Q: A glutamate projects from a helix beside the strands and loops of this site on secondary thiamine-phosphate synthase enzyme, from Bacillales. The binder is a nanobody.

Target: MASAYTDIQHGLLDITGLVEKDVEQANVNSGIGCVYCPHTTAAITVYSGIDPLGPLDFNDTLKILVPTRADFHHQCDPPSDAAGHIKSSLNGPSMTFIIEDGKLVLGSSQNIYFFEFDGPRDRQFYIQIAGV

Starting nanobody: QVQLQESGGGLVQAGGSLRLSCAASGITLSDYSVAWYRQTPGKQRERIAIIYDAGTIRYVDSVKGRFTISRDDAKNTMYLQMNSLIPEDTAVYYCNLHPLSTSGYLNFWGRGTQVTVSS

Predicted structure:
């Protein structure tokens, strides 16, 4: 189990290095793994990291696609929580990855992000690895 | 004022070596993931090496085993050791600070340094 403090209400945190470190420490030559977010107002996603500002486009666009609204059926919490649920479900709670030659397999442009929709918060996520 | 300044480029014959430096001022490199990019005319910039903030290192296949990225936190400087150079390595090389999150961090680029590898 890993922890992160998300210092923003809505944004991406680059966790690529943390995942790579766990893969290195697992000492698994060939296998699979999963990054899992157990929160309903955050998600795990893969996005292009080649342009370092590119994730801002994703962040801004998702706010437009799922705006915070006062008229959600979910009324137990503030509207930003309800919007966060939808964004979490659209992105998904996890990503699966491959391990080859003891290393995380990523394409040259891929980075792994923890996507916060209703921060700032202390968040937890899981990285589980299984050898084959 | 944040500034990144690349140095160490130049003309080198194939098979030779160069060491690029990226000196930072106005910012602390150890707070960031740090990367080297290169660009040839008419092509998009390619990220060829990165040190993530957690300390792990990744290279593209075309430079793996020949190039080594490193940093010296005491000098606030990042390096790229380039060995076994080939003409295809001819490019402008840029250093970049990768933001850790979208929370208001700026994207900082150096001005670039030319590397030319003659056959």

How do they meet?

A: That glutamate, target E20, meets the binder's CDR2. CDR3 follows the target's L12–D14 strand, and framework residues meet its G49–P52 loop. Numbering is sequential along each chain, with no antibody scheme. All structures, and all verdicts on whether binding rises, falls or holds, are computed rather than measured.

Q: What does S101F do in CDR3?

A: Predicted affinity is lower, so the start remains the running best. Serine rests against target L13, while the phenylalanine design has no reliable modelled placement. The ring may be too bulky here.

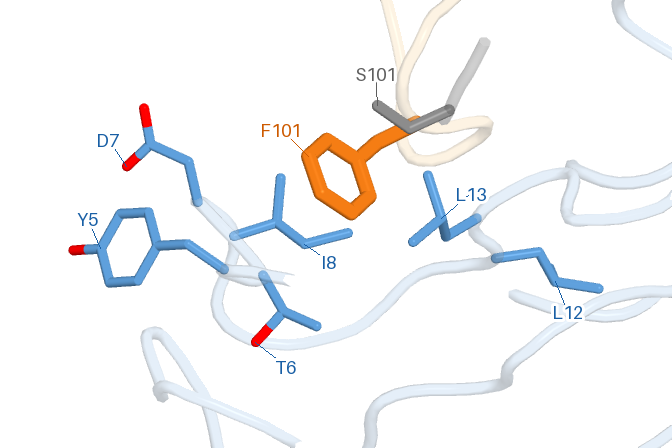
S101F beside target Y5–I8, L12 and L13, with the old side chain gray, the new one orange and target residues blue. Here and below, any dashes link polar atoms that lie close in one sampled model; the discussion ignores those that don't recur across predictions.

Q: And L106S, further along CDR3?

A: Predicted affinity is higher, and this becomes the running best. Neither residue keeps steady contact with the target, so the contacts don't explain the gain.

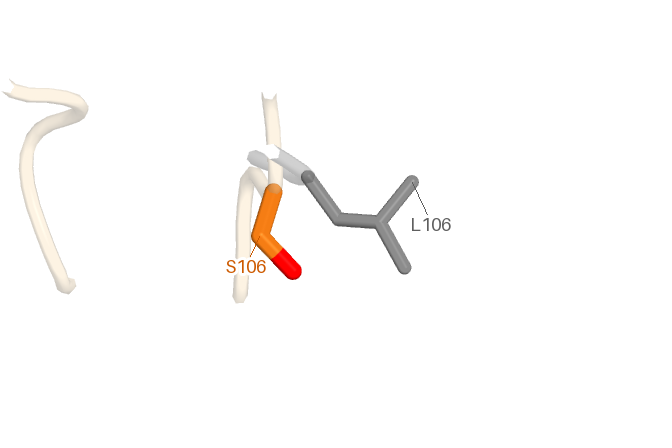
Binder L106S, with no target residue near enough to draw.

Q: What about R58K in CDR2?

A: It lowers predicted affinity, so R58 stays. Arginine forms a salt bridge with target E20, hydrogen-bonds to the target's L104 backbone and lies against its L106. Lysine engages only E20, suggesting that arginine's broader tip supplies more than charge.

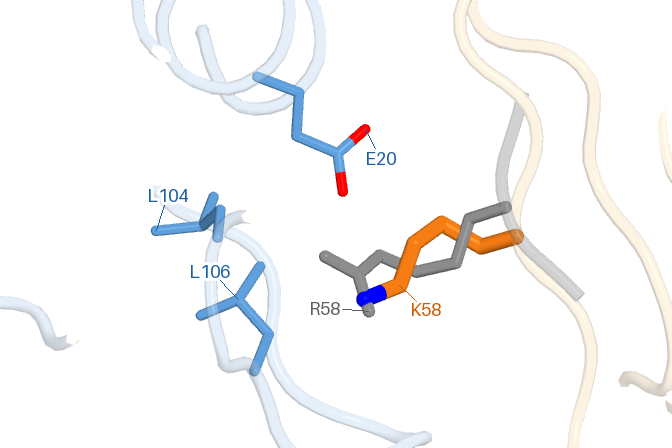
R58K with target E20, L104 and L106.

Q: How does Y52L/S103I fare?

A: Predicted affinity is far lower, and neither is kept. In CDR2, Y52 covers target T16 and G17; in CDR3, S103 hydrogen-bonds to target D7 and touches I8. The new design cannot be placed with confidence. Losing the ring or the serine hydroxyl could matter, but the pair doesn't separate them.

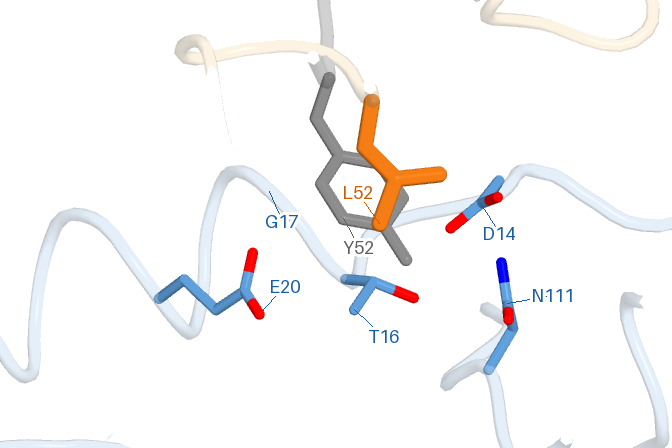
Y52L with target D14, T16, G17, E20 and N111.

Q: What happens with Y105I in CDR3?

A: Predicted affinity is about the same, and tyrosine stays. Isoleucine retains the contacts with target L53 and L56 but loses P52, so that contact appears dispensable.

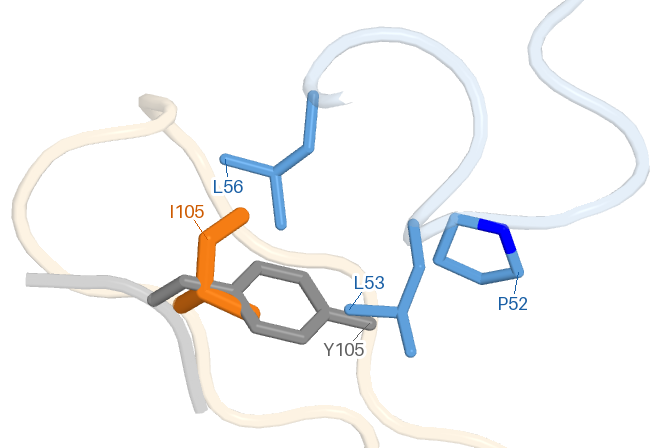
Y105I with target P52, L53 and L56.

Q: And S101P?

A: This design has lower predicted affinity and is dropped. Position 101 leaves target L13, and its neighbours lose their hydrogen bonds: L100 to the target's D14 backbone, T102 to its L12 backbone. Proline's constrained ring probably bends CDR3 away from that strand.

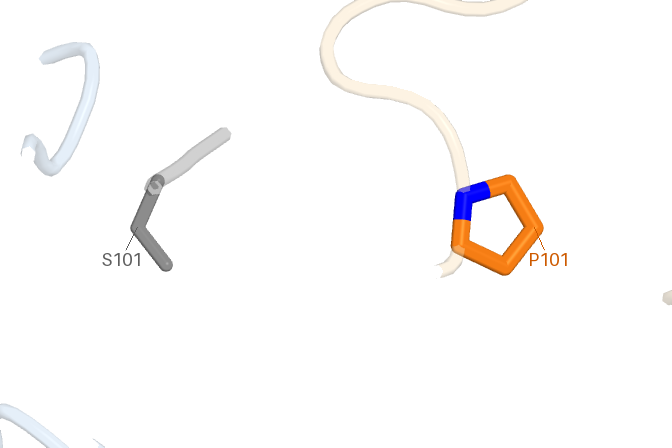
S101P, with the old binder laid onto the new pose and no target residue near enough to draw.

Q: What comes of T56S/S101E?

A: Predicted affinity is lower, leaving the running best unchanged. In CDR2, serine keeps threonine's hydrogen bond to target E20, but loses the bond to the G17 backbone and the packing against E20 and K21.

Binder E101 touches target I8 and L13 and bonds to the D7 backbone, yet brings its negative charge near D7's. Binder S103 also loses its bond to D7, and Y105 leaves target P52 and L53. Repulsion is plausible, though neither substitution is isolated.

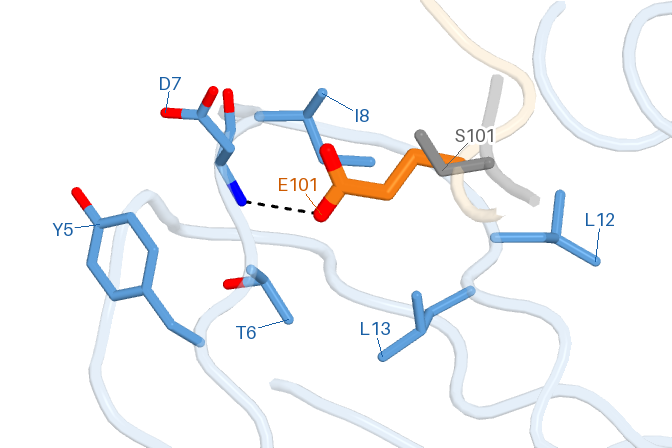
S101E with target Y5–I8, L12 and L13.

Q: What about Y52W?

A: Predicted affinity is higher, and Y52W joins L106S in the running best. Tryptophan still covers target T16 and G17, reaches N111 and hydrogen-bonds to E20, while binder T56 loses its own bond to E20. A broad ring probably suits the flat patch where glycine leaves the helix without a side chain.

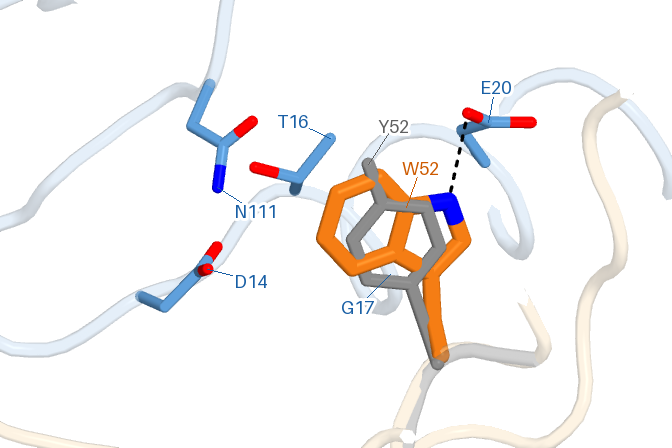
Y52W with target D14, T16, G17, E20 and N111.

Q: How does T56D compare?

A: It gives far lower predicted affinity, so threonine stays. T56 lies against target E20 and K21, whereas the aspartate design has no dependable pose. Repulsion from E20 is a reasonable inference.

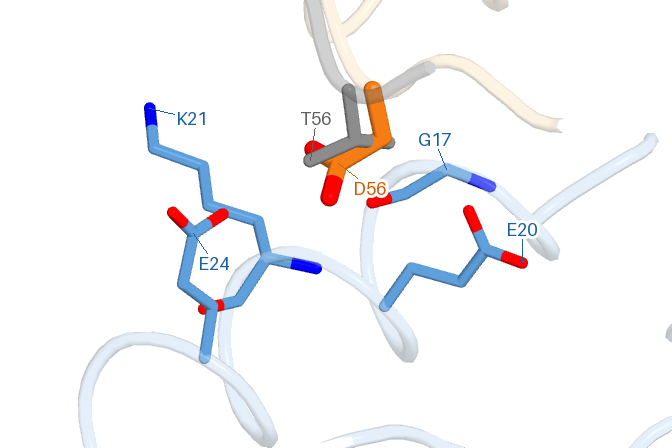
T56D with target G17, E20, K21 and E24.

Q: And H98R in CDR3?

A: Predicted affinity is lower, and histidine is retained. Arginine keeps the contact with target P52 and adds a salt bridge to D14, while binder S101 gains a hydrogen bond to target D7. However, binder W52, A54 and P99 lose their packing on target N111, G17 and P52, respectively. Those losses seem to outweigh the new polar contacts.

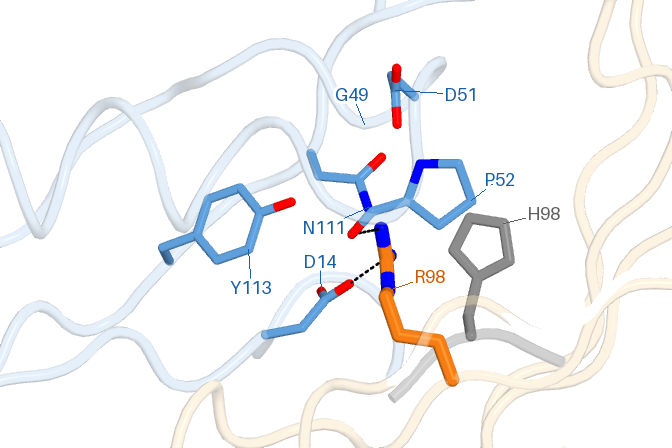
H98R with target D14, G49, D51, P52, N111 and Y113.

Q: What does T56S/S101T do?

A: It leaves predicted affinity about level, and neither is carried forward. Position 56 trades packing on target E20 and K21 for a hydrogen bond to E24. T101 touches target L13 as serine does. This hints that glutamate is the liability in T56S/S101E, although that design also lacks W52.

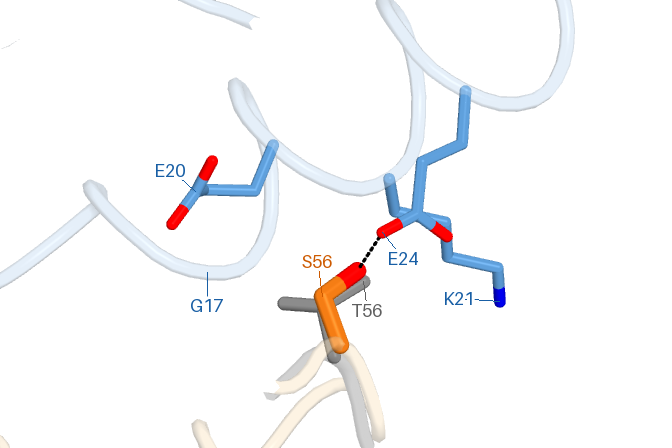
T56S with target G17, E20, K21 and E24.

Q: And Y105K?

A: Predicted affinity hardly changes, so Y105 stays. In the running best, tyrosine only grazes target L53. Lysine lies against target L56, and binder S101 gains a hydrogen bond to target D7. Position 105 appears to accept quite different side chains.

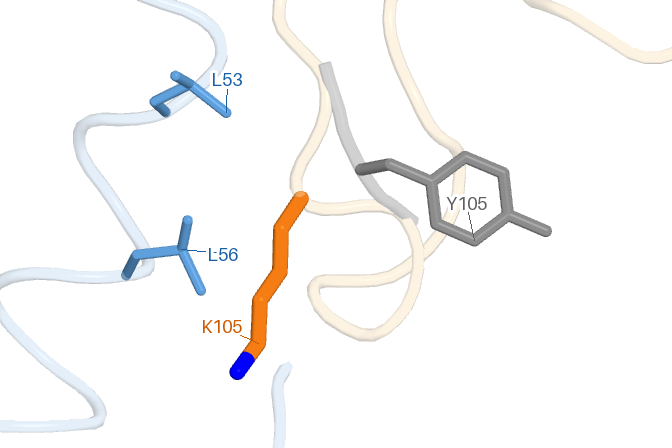
Y105K with target L53 and L56.

Q: What about I57R/T102S, spanning CDR2 and CDR3?

A: The pair lowers predicted affinity and is discarded. Either residue at 57 only brushes target E20. S102 preserves the hydrogen bonding to the target's L12 backbone but loses threonine's packing on L12, P55 and L56. Binder S101 leaves target L13, while H98 gains contact with target G49. The missing methyl group may be responsible, but an effect of I57R cannot be excluded.

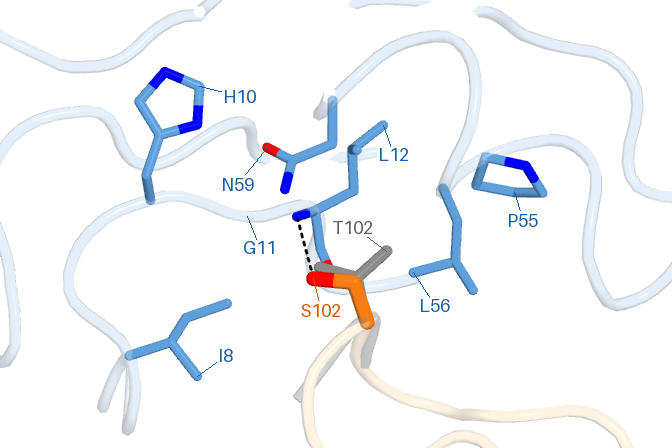
T102S with target I8, H10–L12, P55, L56 and N59.

Q: How does N96D fare, at the base of CDR3?

A: Predicted affinity is far lower, so asparagine stays. It only skims target P52, and aspartate makes no lasting contact. Elsewhere, framework Y37 and R47 lose their hydrogen bonds to the backbones of target I50 and G49, and binder W52 exchanges target N111 for D14. The added charge may unsettle how the framework sits on that loop.

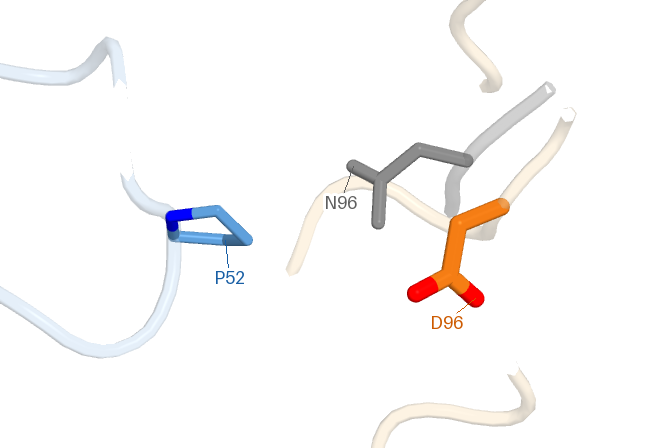
N96D with target P52.

Q: And S103R?

A: Predicted affinity is essentially unchanged, and serine is kept. S103 hydrogen-bonds to target D7 and touches I8. Arginine touches both, bonds to D7's backbone and forms a salt bridge with its side chain. The cost of taking those charges out of water may offset the attraction.

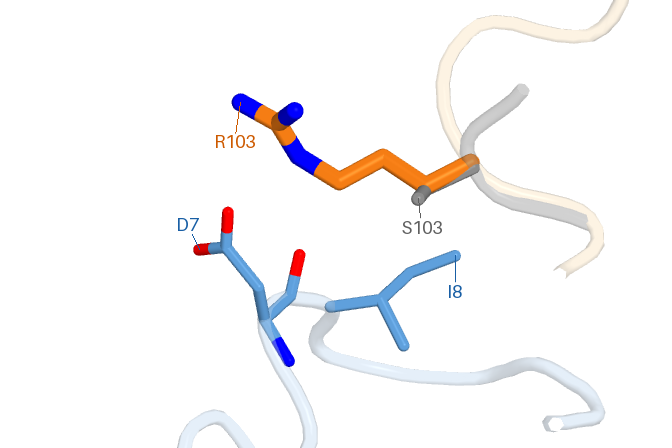
S103R with target D7 and I8.

Q: What does P99M/L100I do in CDR3?

A: Predicted affinity is far higher, and both enter the running best. M99 gives up proline's contact with target P52 and has no steady partner. I100 keeps leucine's backbone hydrogen bond to target D14 and adds packing on L13, D14 and Y113.

The loop's other contacts shift too: binder Y105 gains a hydrogen bond to the target's L12 backbone, T102 loses its bonds there, and S101 leaves target L13. Beta-branched isoleucine may suit the strand, and removing proline may free the loop, but neither substitution can take the credit alone.

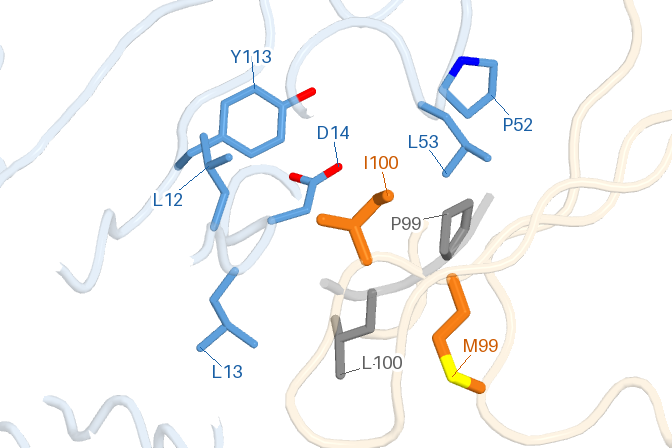
P99M/L100I with target L12–D14, P52, L53 and Y113.

Q: Which design is best overall?

A: The one carrying Y52W/P99M/L100I/L106S, with a confidently modelled interface and far higher predicted affinity than the start.

Its sequence: QVQLQESGGGLVQAGGSLRLSCAASGITLSDYSVAWYRQTPGKQRERIAIIWDAGTIRYVDSVKGRFTISRDDAKNTMYLQMNSLIPEDTAVYYCNLHMISTSGYSNFWGRGTQVTVSS

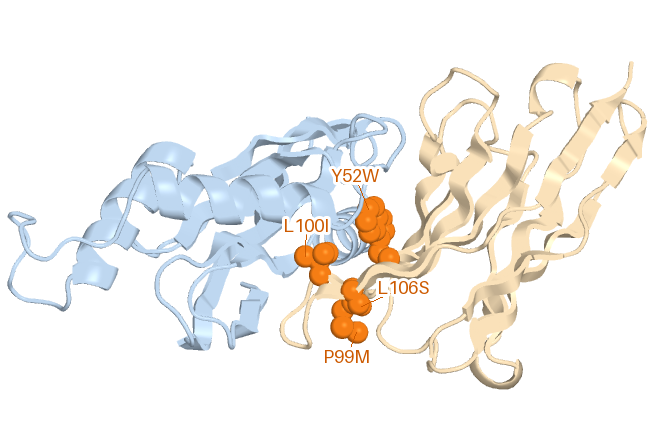
The final complex, with the target pale blue, the binder pale orange and side chains that differ from the start as orange spheres.

Q: What does this target want from a binder?

A: Around the target's T16–K21 helix, the predictions favor a broad aromatic at binder position 52, a small neutral residue at 56, and arginine at 58 to reach both target E20 and the L104 backbone. Along the target's L12–D14 strand, they favor M99 with I100, which combines backbone pairing with hydrophobic packing, then serine or threonine at 101 and possibly threonine at 102. At the target's G49–P52 loop, they favor keeping binder N96, H98 and the hydrogen bonds from Y37 and R47. Serine is preferred to leucine at binder 106, while 105 is tolerant.

They disfavor aspartate at 56 or 96, phenylalanine or proline at 101, and a new salt bridge that comes at the expense of surrounding packing.